The target was a bacterial four helix bundle protein.

Target sequence: MQDFRNLEVWKLAHQFTLIVYEVTKVFPGDERFGLVSQLRRASCSIGSNLAEGCGRGSDADFARFVQMSQGSASEVDYQLLLSRDLGFLPDEEYQTITEKLGSTRRMLNALLSRLRKS

Starting minibinder sequence: MNASNRRSVEAWSRGVRKLVKRLPPADAARLRASMDKVAAGLQRESDQNTIPSEQENADFKELLRLMREGRAQ

Modelled complex:
Amino acid sequence: MQDFRNLEVWKLAHQFTLIVYEVTKVFPGDERFGLVSQLRRASCSIGSNLAEGCGRGSDADFARFVQMSQGSASEVDYQLLLSRDLGFLPDEEYQTITEKLGSTRRMLNALLSRLRKS
Amino acid sequence: MNASNRRSVEAWSRGVRKLVKRLPPADAARLRASMDKVAAGLQRESDQNTIPSEQENADFKELLRLMREGRAQ
Repeated sequence: MQDFRNLEVWKLAHQFTLIVYEVTKVFPGDERFGLVSQLRRASCSIGSNLAEGCGRGSDADFARFVQMSQGSASEVDYQLLLSRDLGFLPDEEYQTITEKLGSTRRMLNALLSRLRKS
Repeated sequence: MNASNRRSVEAWSRGVRKLVKRLPPADAARLRASMDKVAAGLQRESDQNTIPSEQENADFKELLRLMREGRAQ
């Protein structure tokens, strides 16, 4: 069983999730159970799916969980755009956090490609 | 520097410039120094095609905190 803590894409996803928690701290209090909750949940799911996939023990099972992480990343991508458009997320923070999400997505794509070729 | 990290540095630079104009000199200096650290990290990450180090993640969190403190003033 591979330890997910050694997986480079997981490290990046975890760092990304911590940033999401930081930037959402200043969102309006009315959004605590709305957009803040949704954004944090979707961000956590990226790393959680990778960790679960590492525990499954086959490349086919791992690939399915990597696809779930990709789906969660797409959900986060939309929620960040919404956060900017609602005025909760300043433009410079939006630009930086979406570039970090993009880096995570590229690593997920690369991992999935490798798992499917083996 | 890759295009993604260049866009990030440009966006942060604009945000930092707006704030330093209305911050006390010590706070402005701290914010500028923090941005320099983050920009250097983004350059290294791009040059080495690698993920952020633990220190670089901490540097980004510090920049984010200083930006919020500056906006609250």

All structures and effects on binding described here were computed, and none was measured.

## Step 1: I51W

The swap I51W, in a loop of the binder, scored below the starting design, which remained the reference. It replaced a branched aliphatic side chain with a much larger aromatic one. Neither design could be placed reliably on the target, so no contacts were available to explain the difference.

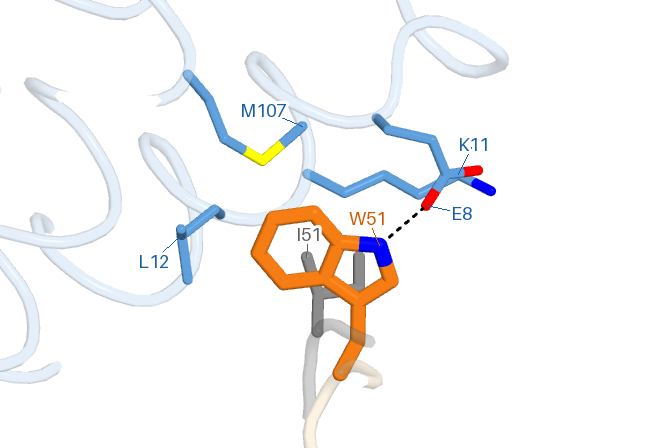
The I51W swap, with the old side chain in gray, the new one in orange, and target residues E8, K11, L12 and M107 in blue. Here and below, any dashes link polar atoms that lie close in one sampled model; some don't hold up in repeat predictions, and the text doesn't count them.

## Step 2: W12Y and R68Y

Pairing W12Y in the binder's first helix with R68Y in its third gave a variant that scored below the reference. One tyrosine supplied a smaller aromatic ring, and the other removed a positive charge. The binding mode stayed uncertain, leaving the result unexplained, and neither swap was kept.

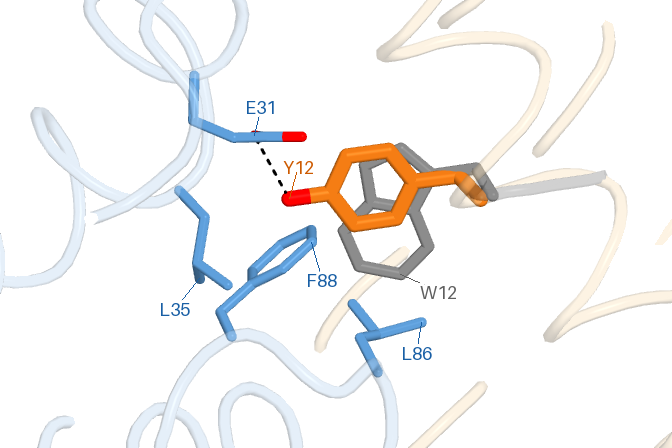
W12Y beside target E31, L35, L86 and F88, with the old binder superimposed on the new pose.

## Step 3: A11K and L64H

With A11K in helix 1 and L64H in helix 3, the binder scored below the reference. Both swaps replaced nonpolar side chains with more polar ones, but without a dependable model of either complex, the decline could not be traced to any contact. The starting design stayed in place.

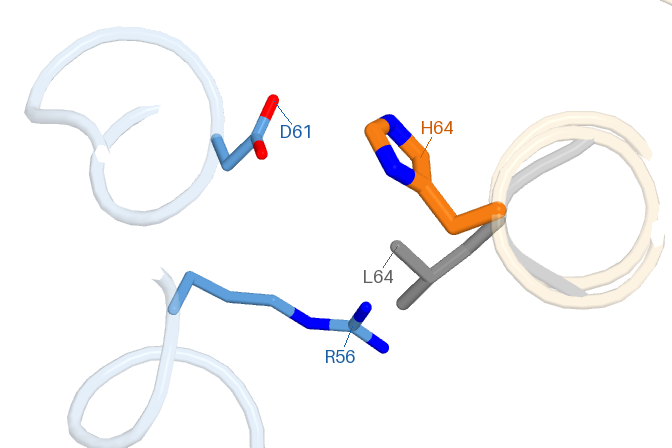
L64H near target R56 and D61, with the old binder overlaid on the new pose.

## Step 4: S4R and R68Q

The combination of S4R in helix 1 and R68Q in helix 3 scored far above the reference and replaced it. The binder now took up a well-defined position on the target's helices. Its Q68 formed a hydrogen bond to the backbone of target E22 and rested against target V26. Its R4 lay against target E99 and R106, which brought it close to the like charge of R106.

Glutamine is shorter than arginine and has a neutral amide, which may have suited a spot offering both a backbone partner and a nonpolar side chain. The surroundings of R4 looked more mixed. Because the swaps came together, this step could not assign the gain to either.

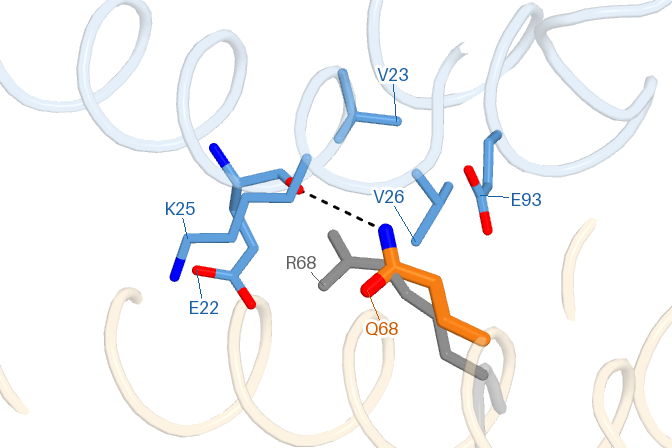
R68Q among target residues E22, V23, K25, V26 and E93.

## Step 5: A11N and F60A

A variant carrying A11N in helix 1 and F60A in helix 3 scored far below the reference and was discarded. In the reference, binder A11 sat against target E92 and Q95, while binder F60 contacted target I19, T96 and K100. After the swaps, the binder no longer had a reliable placement.

Cutting phenylalanine back to alanine probably removed useful nonpolar packing, and asparagine may have crowded a spot where a methyl group had fitted. Either effect, or both, could have caused the drop.

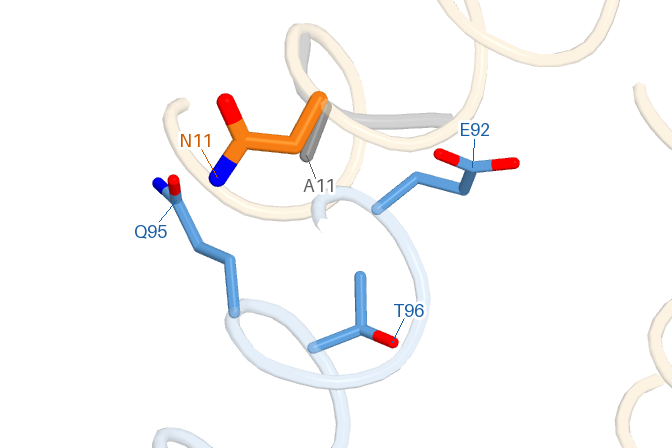
A11N with target E92, Q95 and T96, the variant being superimposed on the earlier design's pose.

## Step 6: S8Q

On its own, S8Q in helix 1 scored below the reference. The serine had touched target T96, whereas the glutamine also hydrogen-bonded to it and reached target E99. Elsewhere, binder R4 gained a salt bridge with target E99, and binder W12 and K61 gained hydrogen bonds to target T96 and Q15, respectively. However, binder I51 lost contact with target E8 and M107.

The longer side chain may have shifted the binder, trading loop packing for polar contacts. Such contacts often add little at an exposed surface, where water competes for the same groups. S8 was retained.

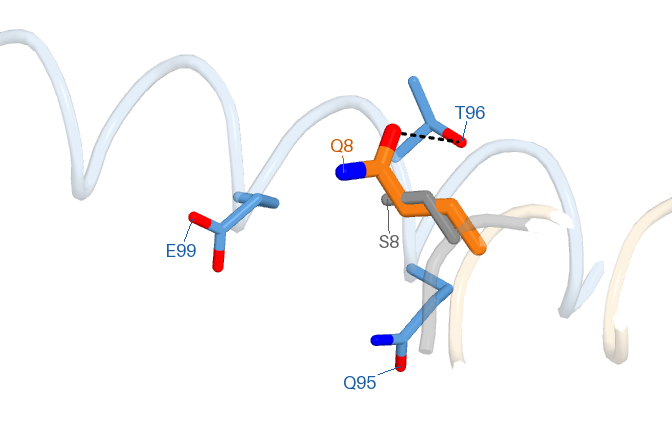
S8Q alongside target Q95, T96 and E99.

## Step 7: N57R and R71V

Made together in helix 3, N57R and R71V scored far below the reference. Binder N57 had hydrogen-bonded to target Q15, and binder R71 had lain against target P90 while forming salt bridges with E92 and E93. The variant's position on the target was uncertain.

Valine has neither the reach nor the charge to pair with those glutamates, and arginine may have been too long to replace asparagine beside Q15. The separate costs were unknown, and both swaps were dropped.

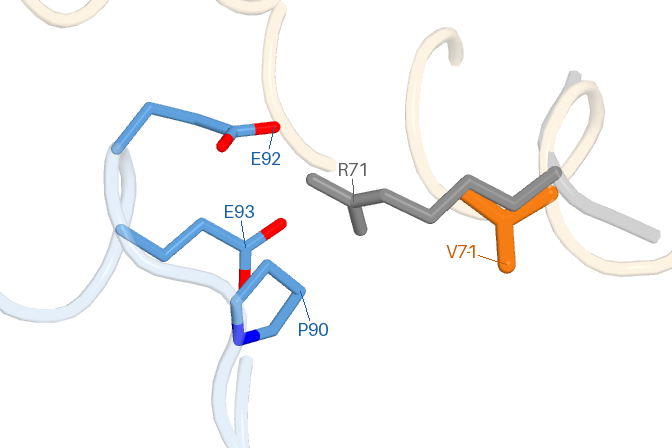
R71V near target P90, E92 and E93, with the variant overlaid on the earlier design's pose.

## Step 8: W12L

W12L, in helix 1, scored above the reference and was carried forward. Tryptophan had spread across target E92, E93 and T96, whereas leucine touched only T96. Binder K18 gained a salt bridge with target E92, binder P52 came against target Q15, and binder N57 gained a hydrogen bond to the Q15 backbone. In exchange, binder M67 left target E92, and binder Q68 lost its bond to the backbone of target E22.

A plausible reading was that the bulky ring suited this acidic patch poorly, and that a smaller aliphatic side chain let the rest of the binder settle more favorably.

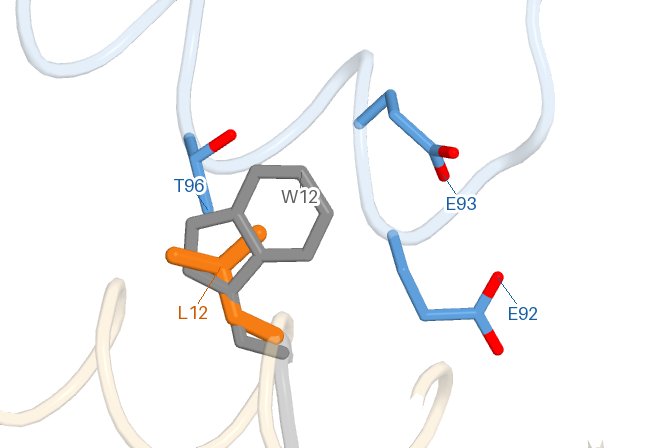
W12L facing target E92, E93 and T96.

## Step 9: L12F and I51L

The binder swaps L12F, in helix 1, and I51L, in the loop, together scored far below the reference. Binder L12 had touched target T96, and I51 had nestled among target E8, K11, L12 and M107. No trustworthy arrangement emerged for the variant, which was set aside.

Both swaps preserved hydrophobicity but changed shape. Phenylalanine brought a rigid ring back to position 12, in line with the idea that aromatic bulk was unwelcome there. Leucine branches farther from the backbone than isoleucine and may have fitted the loop's site less well. The step did not distinguish these possibilities.

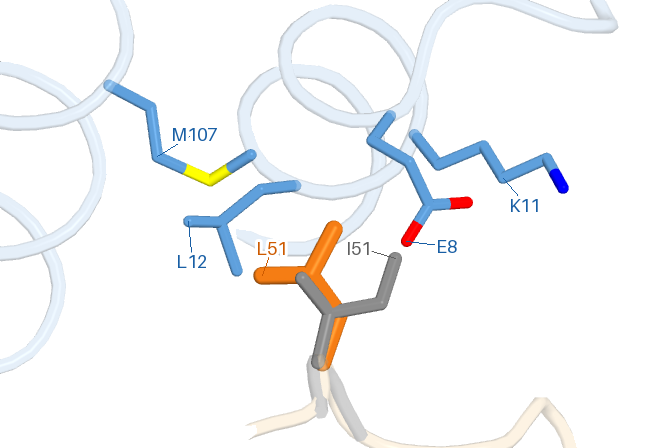
I51L among target E8, K11, L12 and M107, with the variant placed on the earlier design's pose.

## Step 10: I51K and R65H

Introducing I51K in the loop and R65H in helix 3 left the binder scoring far below the reference, and neither was kept. Before the swaps, I51 occupied its patch around target L12 and M107, and R65 leaned on target E22. Afterward, the complex could not be modelled with confidence.

Lysine would have brought a positive charge into a partly nonpolar site next to target K11, while histidine is shorter than arginine and mostly neutral. Every variant that replaced I51 had fared worse, suggesting a preference for isoleucine, although only I51W was tested alone.

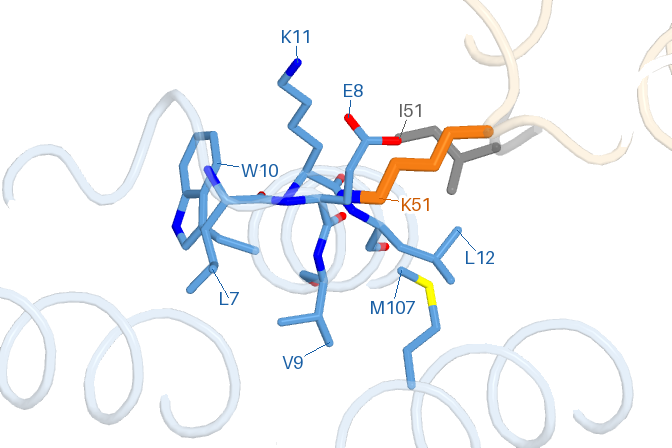
I51K with nearby target residues including E8, K11, L12 and M107, the variant being overlaid on the earlier design's pose.

## Step 11: R4S and K61I

R4S in helix 1, combined with K61I in helix 3, scored above the reference, and this variant became the new one. The restored serine hydrogen-bonded to target E99, and position 4 no longer held a positive charge near target R106. Binder I61 kept the lysine's contacts with target L18 and I19 and added E22. Binder R7 also came against target E99 and binder S8 gained a hydrogen bond to target T96, while binder M67 lost touch with target E93.

Relief of charge repulsion and a better nonpolar match to L18 and I19 were both reasonable explanations. Arginine at position 4 was evidently dispensable here, which hinted that R68Q had mattered more in step 4.

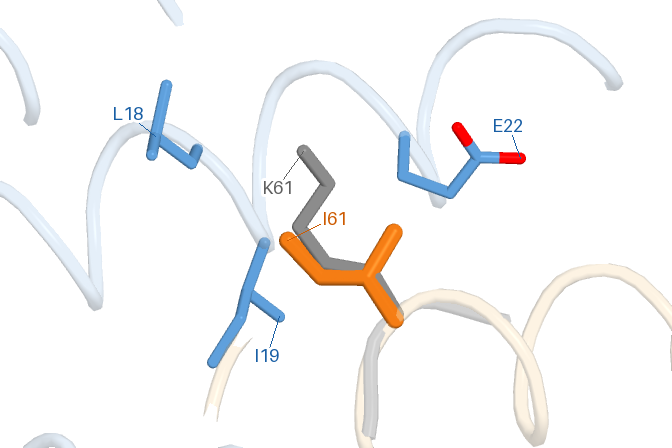
K61I against target L18, I19 and E22.

## Step 12: L12M

The binder's helix 1 swap L12M scored about level with the reference, so leucine stayed. Methionine likewise touched target T96. Binder S8 now bonded to T96 through its own backbone, and binder Q68 exchanged its hydrogen bond to the target's V23 backbone for one to E22. Binder L64 met target E93, while binder R65 parted from target E22.

These rearrangements appeared to balance out. Position 12 seemed to accept either of these medium-sized, nonaromatic side chains.

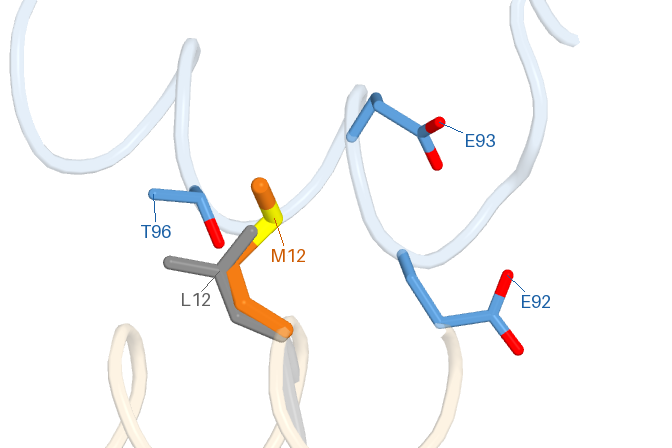
L12M beside target E92, E93 and T96.

## Step 13: E45K and S53F

With E45K in helix 2 and S53F in the loop, the design scored far below the reference and went no further. Binder E45 had only grazed target K100, and K45 made no lasting contact. Binder S53 had brushed target Q15, whereas F53 lay against target L12. Binder N57 gained a hydrogen bond to target Q15 and contact with I19, and binder L64 reached target E93. However, binder I51 lost target K11 and M107, and binder S8 lost its hydrogen bond to target T96.

The new ring may have displaced I51 from their shared patch, echoing the loss of loop packing in step 6. Reversing a charge near target K100 could also have contributed.

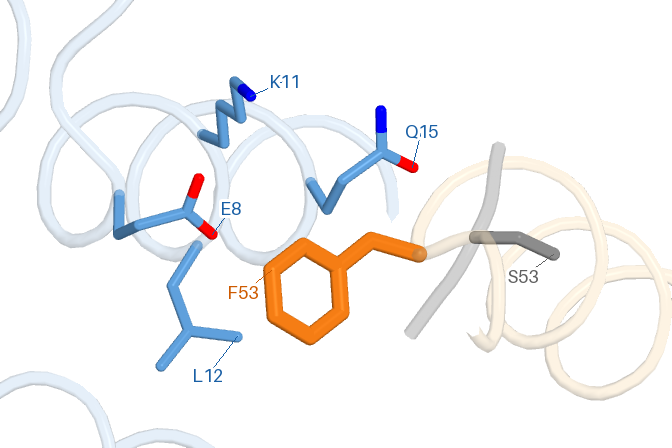
S53F near target E8, K11, L12 and Q15.

## Step 14: Q68M and R71K

The helix 3 pair Q68M and R71K scored about the same as the reference and was not adopted. Methionine gave up glutamine's hydrogen bond to the backbone of target V23 but lay against target V23, V26, L89, P90 and E93. Lysine preserved arginine's contact with target P90 and its salt bridges with E92 and E93. Binder K71, L64 and M67 also packed against E93.

Broader packing may have offset the missing hydrogen bond, and either basic side chain seemed able to serve the glutamates.

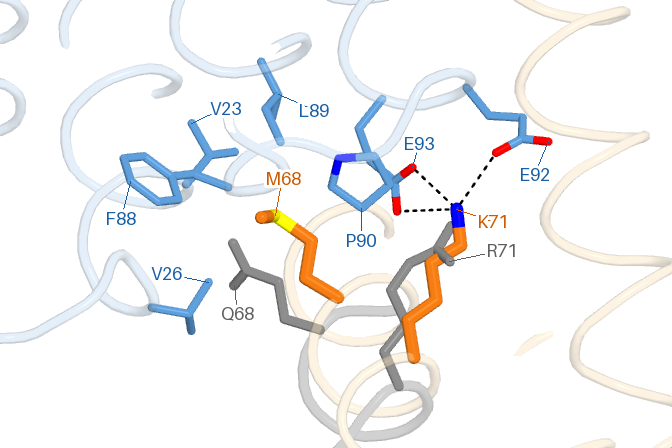
Q68M and R71K with target V23, V26, F88, L89, P90, E92 and E93.

## Step 15: Q68N

Shortening the helix 3 amide through Q68N produced a design that scored roughly even with the reference, which kept its glutamine. Asparagine still touched target V26 but made no hydrogen bond to the V23 backbone. Binder M67 gained contact with target E93, and binder R71 lost its salt bridge with target E92.

Together with step 14, this suggested that the backbone hydrogen bond was optional. What glutamine, methionine and asparagine shared was a neutral, nonaromatic side chain in contact with V26.

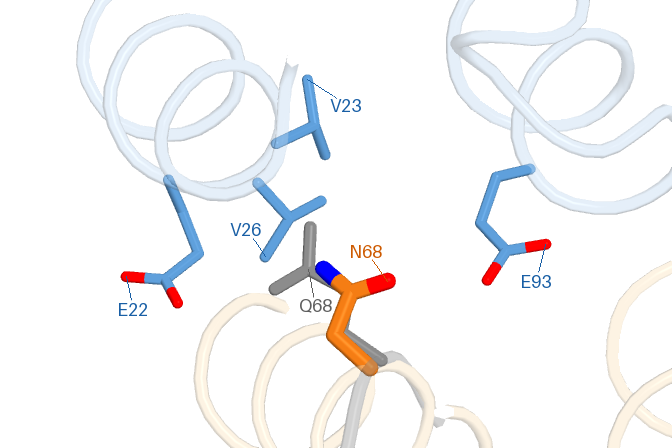
Q68N among target E22, V23, V26 and E93.

## Step 16: R14K and R65Y

R14K in helix 1 and R65Y in helix 3 jointly scored on a par with the reference, leaving it unchanged. Binder R14 had hydrogen-bonded to target Q95, whereas K14 rested against target E92. Y65 only skimmed target E22, where R65 had packed, and binder Q68 lost its bond to the target's V23 backbone. These polar contacts seemed to contribute little, unless gains and losses had cancelled.

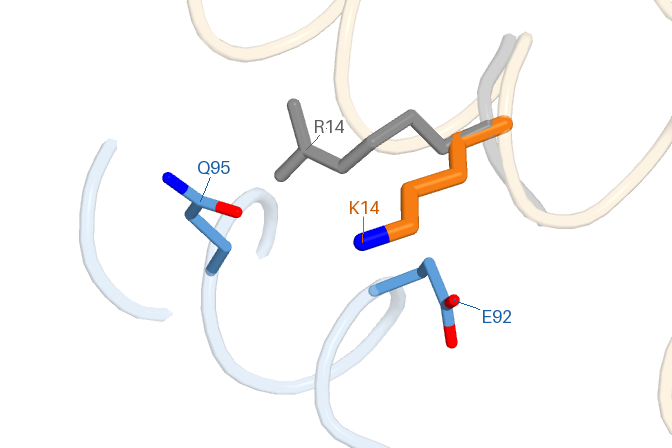
R14K next to target E92 and Q95.

## The final design

The best design overall was the reference from step 11, which scored far above the start and had a confidently predicted interface. It carried W12L, K61I and R68Q, with position 4 back at its original serine.

Final sequence: MNASNRRSVEALSRGVRKLVKRLPPADAARLRASMDKVAAGLQRESDQNTIPSEQENADFIELLRLMQEGRAQ

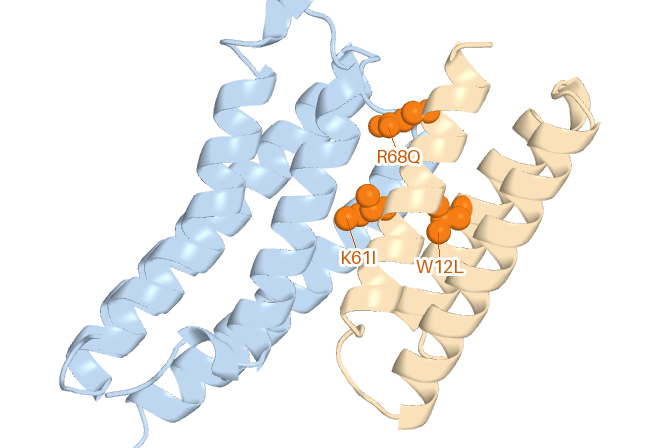
The whole final complex, with the target in pale blue, the binder in pale orange, and side chains that differ from the start as orange spheres.

## What the target wanted from a binder

The predictions favored an interface carried by the binder's first helix, third helix and the loop preceding the third. Nonpolar side chains supplied much of the packing: binder I51 against target L12 and M107, F60 against target I19, T96 and K100, and I61 against target L18 and I19. Evidence for the last two positions came only from paired swaps. In helix 1, the favored designs had small residues at positions 4, 8 and 11, and leucine or methionine at 12, facing the target's stretch from E92 to E99.

Around this packing, the predictions favored keeping the binder's N57 amide beside target Q15, a neutral glutamine, asparagine or methionine at 68 beside target V26, and arginine or lysine at 71 for target E92 and E93. Binder positions 14 and 65 appeared more tolerant.

The changes to avoid, as far as predicted binding went, were aromatic rings at binder position 12, glutamine at 8, and replacing or crowding I51. Paired swaps also cautioned against removing the ring at 60 or the charge at 71, and against combining lysine at 45 with phenylalanine at 53.